User: My target is the RsbT antagonist protein RsbS: MDRIPILRMGAILLVTIQVEMHDQTALQLQDDLASRIVDTGASGVLIDISALTMVDSFIGRMLIGISGISRLLDAQTVVVGIQPAVAITLVELGLSLDGVRTALNVERGMQILQAADKGRPIGR
My starting binder is this nanobody: EVQLVESGGGLVQPGRSLTLSCAASGFTSSDSFMGWYRQAPGKQRELVAAITDFSNIYADSVKGRFTISRDNAKNSIYLQMNSLRPEDTALYYCAAAMLGSVDTYWGQGTQVTVSS

Folding the sequences together gives this model.
């Protein structure tokens, strides 16, 4: 069973999405992220899709799903590295990222997540 | 309009059981992630249980005693609480994170008091 690695950087979990991901791997990633948020008390999830030159509706819905479950678990999600062609495709597929925060790159994404963490109560 | 309405709280003796219910309206529960939080006086809100598409998540303090479930026909989630202890005393909140929203929605809460 293929699993996408989840890296921990303090209170933030980092994931990089690659082009060869299939349905079961993506659903497993969502579950693994939820479990890791609870186990570690993480306040943020940073998803780097800079390696993706193309996306489909499945990847788009997965990103929205990860943001939703993370938010329920009191963690914020930022997607970074959205190439212009990918952004256009998401719009053309009718997928709204309004519920998903985005940033240009990892540095900016980390800044957003670190700012949100300062407002978070201790002892989650 | 999104609404979450909790019910089923009350005063119970240690070792007894309660079932909490959360009725959702204004959205379909299967298109959202839902769960239960609790907050005791003077303490921070904490996760109790959550339903995901793949599995259920429980706080360590309730594993083996509490069970979360969903009934899509009633657009509701439930929390079965067995072997209740005084430390389970808290205001229990239903929460939902809907796809396409930046907000988490919360109910008003239902009080559970476990006392001799």
């Amino acid at each position: 069973m293929d699993r996408i690695p989840i890296l921990r950087m303090g209170a933030i979990l980092l994931v990089t999405i690659q082009v060869e991901m299939h349905d079961q791997t993506a659903l497993q990633l969502q579950d693994d992220l939820a479990s890791r948020i609870v186990d570690t008390g993480a306040s943020g999830v940073l998803i780097d899709i800079s390696a993706l030159t193309m996306v489909d509706s499945f990847i788009g819905r997965m990103l929205i799903g990860i943001s939703g479950i993370s938010r329920l678990l009191d963690a914020q999600t930022v997607v970074v590295g959205i190439q212009p062609a990918v952004a256009i495709t998401l719009v053309e597929l009718g997928l709204s990222l309004d519920g998903v925060r985005t940033a240009l790159n990892v540095e900016r994404g980390m800044q957003i997540l670190q700012a949100a963490d300062k407002g978070r109560p201790i002892g989650r | 309009e999104v609404q979450l309405v909790e019910s089923g709280g009350g005063l119970v003796q240690p070792g007894r059981s309660l079932t909490l219910s959360c009725a959702a309206s204004g959205f379909t529960s299967s298109d959202s992630f839902m769960g239960w939080y609790r907050q005791a006086p003077g303490k921070q809100r904490e996760l109790v249980a959550a339903i995901t598409d793949f599995s259920n998540i429980y706080a360590d303090s309730v594993k083996g005693r509490f069970t979360i479930s969903r009934d899509n026909a009633k657009n509701s989630i439930y929390l079965q609480m067995n072997s209740l202890r005084p430390e389970d005393t808290a205001l229990y909140y239903c929460a939902a994170a809907m796809l396409g929203s930046v907000d988490t929605y919360w109910g008003q809460g239902t009080q559970v008091t476990v006392s001799s």
Where does it sit?

Reply: On a mostly helical surface. Binder Phe33 in CDR1 and framework residues Tyr37 and Leu47 meet a hydrophobic patch around target Ile69, Leu72 and Leu73. CDR2 lies by target Asp31, and CDR3 reaches target Ile64 and Arg71. Numbering is sequential along each chain, with no antibody scheme. All structures and binding effects here are computed by a predictive model, not measured.

User: Take the best design so far as the reference. Is Phe33→His a help, a hindrance, or neither?

Reply: Phe33 rests against target Gln30, Gly65, Gly68, Ile69 and Leu72. The prediction is a large hindrance. No reliable pose emerges; histidine is probably too polar for this patch.

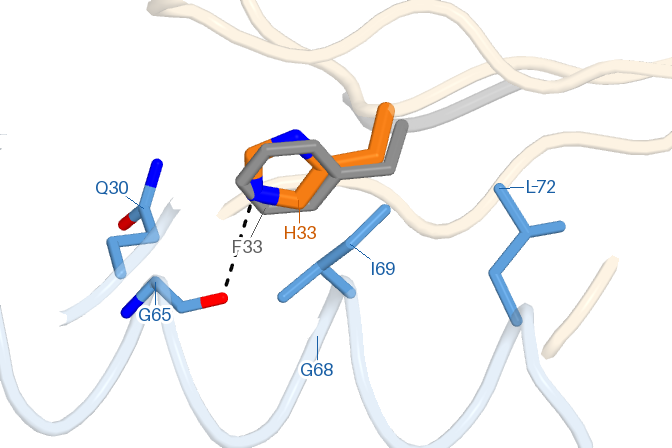
Phe33→His by target Gln30, Ile69 and Leu72, with the old side chain gray, the new orange and target residues blue. In every panel, a dashed line is a polar contact in that particular model; some don't hold up in repeat predictions, and the text doesn't count them.

User: Would Asp103→Tyr make binding worse or better?

Reply: Asp103 in CDR3 only grazes target Arg71. Binding is predicted to be worse. Tyrosine finds no steady partner, and the contacts don't explain the loss.

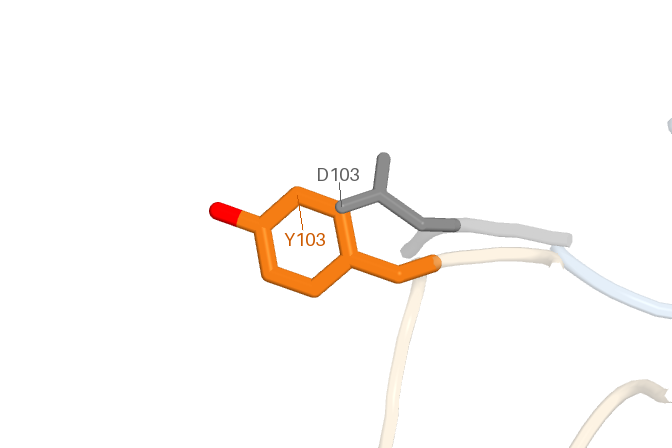
Asp103→Tyr, with the old binder overlaid on the new pose and no target residue near enough to draw.

User: Does Ser55→Ala/Ile57→Leu/Ala95→Glu weaken or strengthen the association?

Reply: In CDR2, Ser55 hydrogen-bonds to target Asp31 and Ile57 meets target Ala34 and Val38; Ala95 in CDR3 brushes target Leu72. The variant greatly weakens the modelled association, leaving no dependable pose. A lost hydroxyl or a charge beside the hydrophobic patch could be responsible.

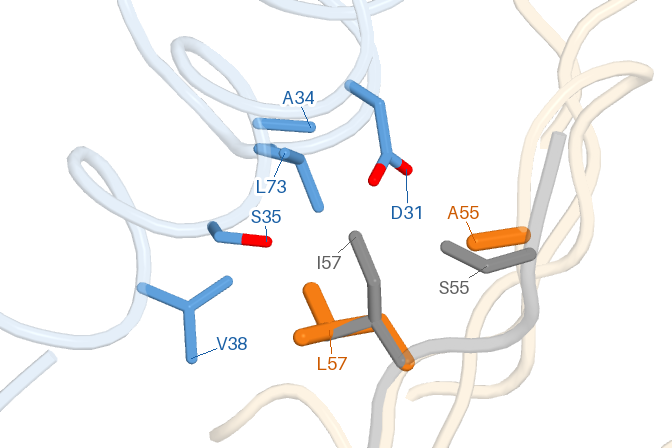
Ile57→Leu and Ser55→Ala overlaid on the earlier pose, by target Asp31, Ala34 and Val38.

User: How does binding shift, if at all, with Ile57→Leu alone?

Reply: Ile57 touches target Ala34 and Val38. Predicted binding shifts upward, making this the reference. Leucine keeps both contacts and adds target Ser35, so its branching may suit the helix in this pose. The preceding loss therefore probably involves the other two substitutions.

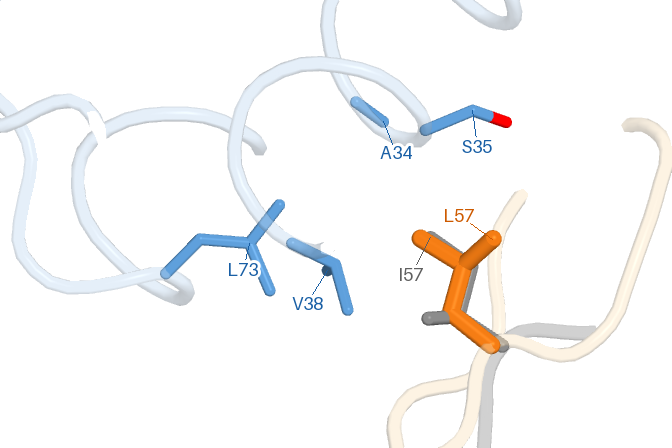
Ile57→Leu by target Ala34, Ser35 and Val38.

User: What is your verdict on Asp53→Tyr?

Reply: Asp53 in CDR2 hardly reaches target Gln30. The change is a predicted help and is carried forward. Tyrosine lies against target Leu27, and its backbone hydrogen-bonds to target Asp31. The pose shifts: binder Tyr37 and Ala95 settle against target Leu72, binder Phe33 trades target Gly65 and Gly68 for Leu73, and binder Leu57 leaves target Val38. Covering a leucine and removing a negative charge near Asp31 may both contribute.

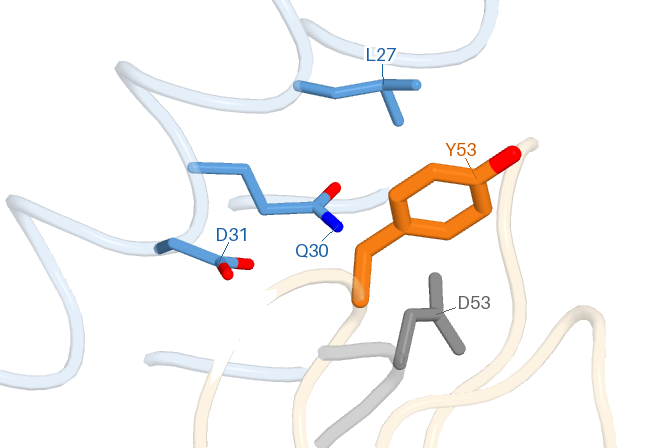
Asp53→Tyr by target Leu27, Gln30 and Asp31.

User: Would Val102→Thr be better or worse?

Reply: Val102 in CDR3 touches target Gly99 and Val100, and its backbone hydrogen-bonds to target Arg71. Neither better nor worse is the prediction, so the reference stands. Threonine loses target Val100 but keeps the backbone bond, which needs no particular side chain. Binder Thr52 gains packing against target Asp31.

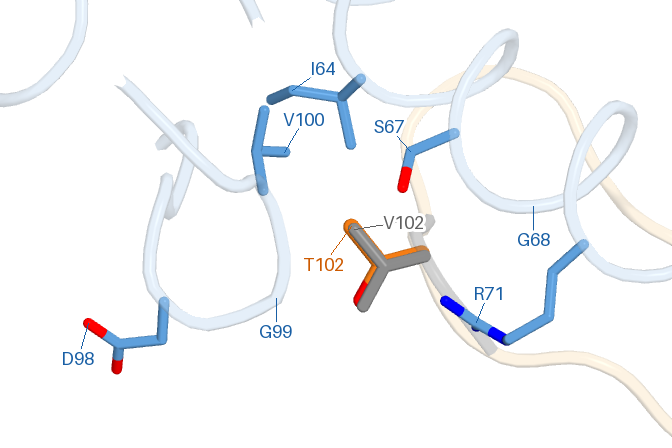
Val102→Thr by target Arg71, Gly99 and Val100.

User: Does Phe54→Gln/Ser101→Leu/Val102→Gln strengthen or weaken binding?

Reply: Phe54 in CDR2 covers target Leu27, Gln28 and Asp31. Ser101 skims target Ile64, Gly65 and Gly68, and Val102 meets target Arg71, Gly99 and Val100. The variant weakens predicted binding. Gln54 hydrogen-bonds to target Gln28 but loses the ring's packing, and Leu101 makes little contact. Gln102 reaches target Ile64 and bonds to target Gly99's backbone. Losing the ring is a plausible cause, though not an isolated one.

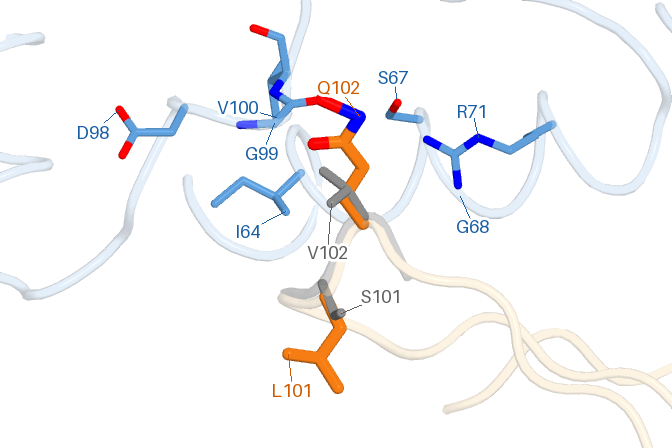
Val102→Gln and Ser101→Leu by target Ile64, Arg71 and Gly99.

User: Does binding move with Ser101→Pro?

Reply: Ser101 has only glancing contact with target Ile64, Gly65 and Gly68. Computed binding shifts downward. Proline makes no lasting contact, binder Leu99 loses target Phe58 and Met62, and binder Gly100 loses its backbone bond to target Arg61. Proline's rigidity probably distorts CDR3.

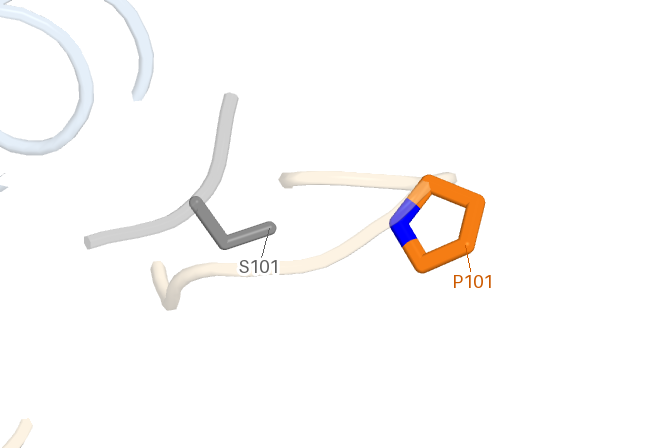
Ser101→Pro, with the old binder overlaid on the new pose and no target residue within drawing range.

User: Is Ala97→Glu a help, a hindrance, or neither?

Reply: Ala97 in CDR3 nestles against target Gly68, Ile69 and Leu72. A large hindrance is expected. Glutamate hydrogen-bonds to target Ile69's backbone but loses Leu72, as does binder Ala95, while binder Leu99 loses target Arg61 and Met62. This snug, nonpolar spot seems unsuited to a long, charged side chain.

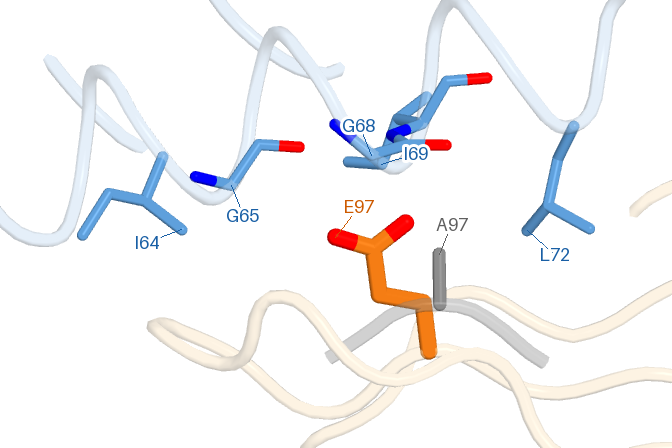
Ala97→Glu by target Gly68, Ile69 and Leu72.

User: Would Tyr53→Phe bind worse or better?

Reply: Tyr53 contacts target Leu27 and, through its backbone, target Asp31. Predicted binding is about the same, so tyrosine stays. Phenylalanine keeps both interactions, suggesting the hydroxyl is dispensable.

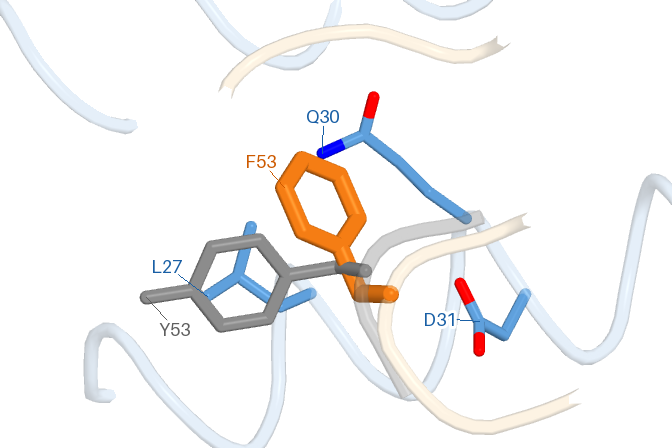
Tyr53→Phe by target Leu27, Gln30 and Asp31.

User: Does Thr52→Val/Leu99→Phe/Val102→Thr weaken or strengthen the association?

Reply: Thr52 in CDR2 hydrogen-bonds to target Asp31. In CDR3, Leu99 meets target Phe58, Arg61 and Met62, and Val102 meets target Arg71, Gly99 and Val100. The variant strengthens the modelled association and becomes the reference. Phe99 keeps leucine's partners and adds target Leu27 and Gln30. Val52 rests against target Asp31, binder Ser55 gains a hydrogen bond to that aspartate, and binder Tyr53 reaches target Gln30. Thr102 again loses target Val100. Since that substitution is neutral alone, the gain probably comes from Phe99's broader surface, Val52, or both.

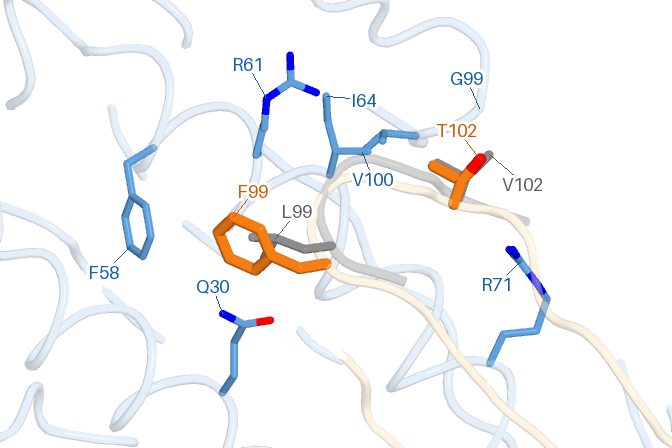
Val102→Thr and Leu99→Phe by target Gln30, Phe58, Arg61 and Arg71.

User: How does binding shift with Phe33→His on this reference?

Reply: Phe33 now covers target Ile69, Leu72 and Leu73. Predicted binding shifts sharply downward. Histidine retains only Ile69. Binder Ala95 loses target Leu72 and binder Thr104 loses target Gly68, although binder Leu57 regains target Val38. The patch again appears to need a nonpolar ring.

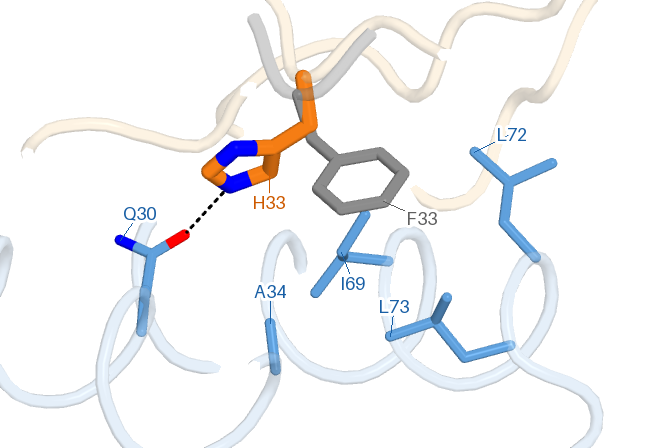
Phe33→His by target Ile69, Leu72 and Leu73.

User: What is the verdict on Thr102→Leu?

Reply: Thr102 touches target Gly99 and bonds through its backbone to target Arg71. Neither help nor hindrance is predicted, and threonine stays. Leucine adds target Ile64 and Val100, but extra packing here apparently counts for little.

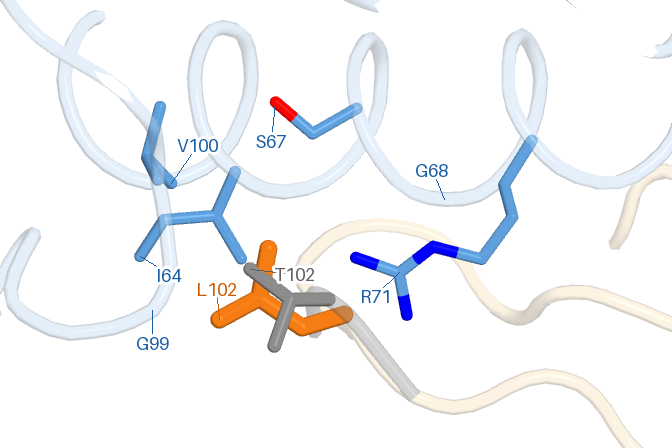
Thr102→Leu by target Ile64, Arg71, Gly99 and Val100.

User: Would Gly100→Lys make the binder better or worse?

Reply: Gly100 in CDR3 lightly brushes target Arg61, Ile64 and Gly65. Computed binding is about level, so glycine stays. Lysine lies along target Phe58 and Arg61. Binder Phe99 gains target Ile69 and a backbone bond to target Gln30 but loses Arg61, and binder Tyr53 loses Gln30. These changes may cancel out.

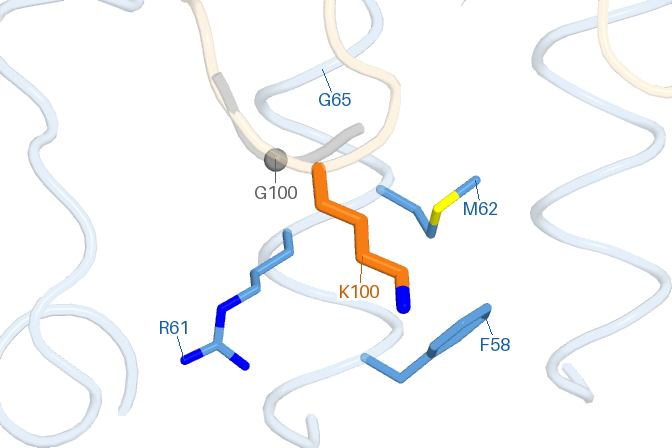
Gly100→Lys by target Phe58, Arg61 and Met62.

User: Does Thr102→Val strengthen or weaken binding?

Reply: Thr102's partners are target Arg71 and Gly99. Restoring valine is predicted to do neither, and the reference holds. Both contacts persist, consistent with the two side chains' similar shapes.

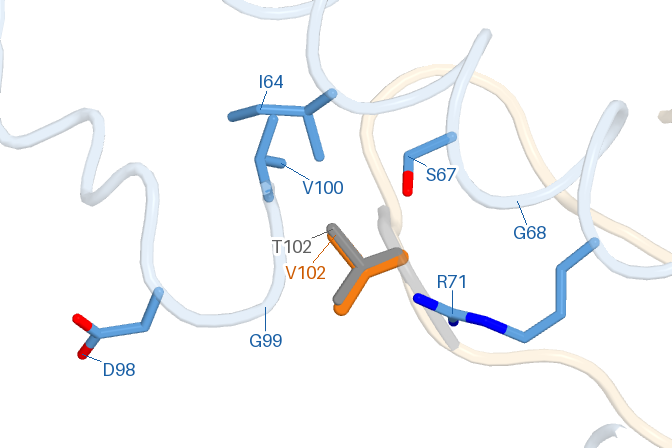
Thr102→Val by target Arg71 and Gly99.

User: Is there any shift with Leu57→Ile?

Reply: Leu57 sits against target Ala34 and Ser35. Modelled binding doesn't appreciably shift, so leucine stays. Isoleucine keeps both and adds target Val38. Leucine's earlier advantage seems to depend on the surrounding residues or pose.

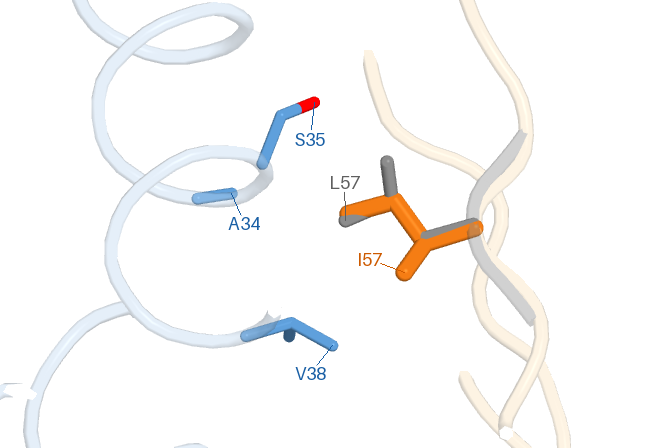
Leu57→Ile by target Ala34, Ser35 and Val38.

User: Is Phe54→Leu/Leu57→Gly/Ala97→Tyr a help, a hindrance, or neither?

Reply: Phe54 spans target Gln24, Leu27, Gln28 and Asp31; Leu57 meets target Ala34 and Ser35; Ala97 meets target Gly68, Ile69 and Leu72. The prediction is a severe hindrance, with no trustworthy pose. Tyrosine may crowd the patch while CDR2 loses packing, but the effects can't be separated.

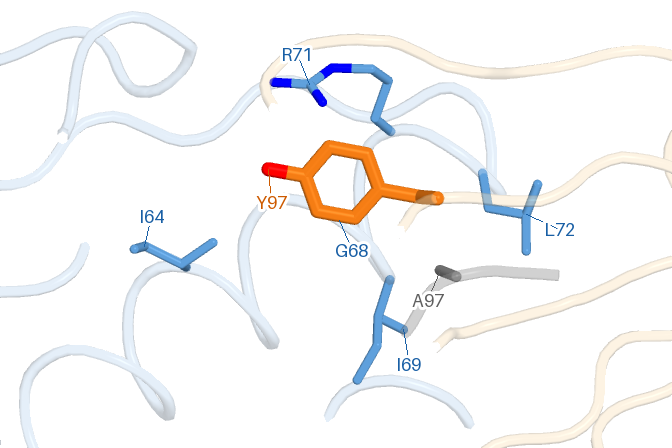
Ala97→Tyr by target Gly68, Ile69 and Leu72.

User: Would Phe33→Trp make binding worse or better?

Reply: Phe33 lies on target Ile69, Leu72 and Leu73. Binding is expected to be worse. Tryptophan keeps all three, and binder Phe99 gains a backbone bond to target Arg61. However, binder Ser55 loses both hydrogen bonds to target Asp31, and binder Tyr53 loses target Gln30. The larger ring may nudge CDR2 out of place.

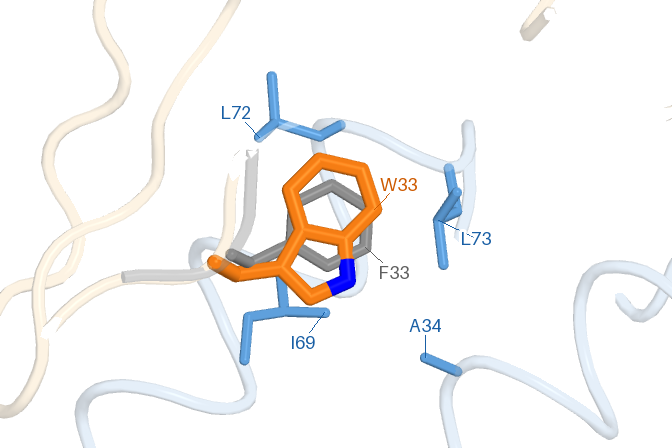
Phe33→Trp by target Ala34, Ile69, Leu72 and Leu73.

User: Which design is best overall?

Reply: The one carrying Thr52→Val/Asp53→Tyr/Ile57→Leu/Leu99→Phe/Val102→Thr, predicted to bind far better than the start, with a confidently modelled interface.
Its sequence is: EVQLVESGGGLVQPGRSLTLSCAASGFTSSDSFMGWYRQAPGKQRELVAAIVYFSNLYADSVKGRFTISRDNAKNSIYLQMNSLRPEDTALYYCAAAMFGSTDTYWGQGTQVTVSS

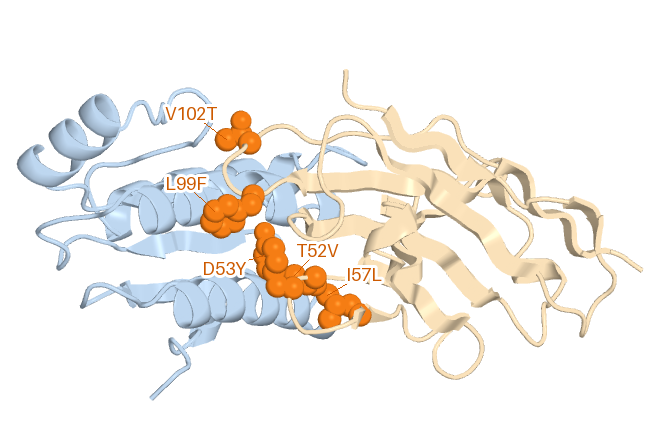
The whole final complex, with the target pale blue, the binder pale orange and the substituted side chains as orange spheres.

User: What does this target want from a binder?

Reply: The predictions favor a close, nonpolar fit over target Ile69, Leu72 and Leu73, with phenylalanine at binder position 33 and small alanine at 97, supported by binder Tyr37, Leu47 and Ala95. Along the target helix bearing Leu27 and Asp31, they favor an aromatic ring at binder 53 and probably 54, hydrogen bonds from Ser55 and the CDR2 backbone, and leucine or isoleucine at 57. Binder Val52 and Phe99 are favored together, with the ring bridging target Leu27 and Phe58. Binder position 102 accepts valine, threonine or leucine while its backbone holds target Arg71.

In the binder, the predictions argue against histidine or tryptophan at 33, charge and probably bulk at 97, proline at 101 and tyrosine at 103.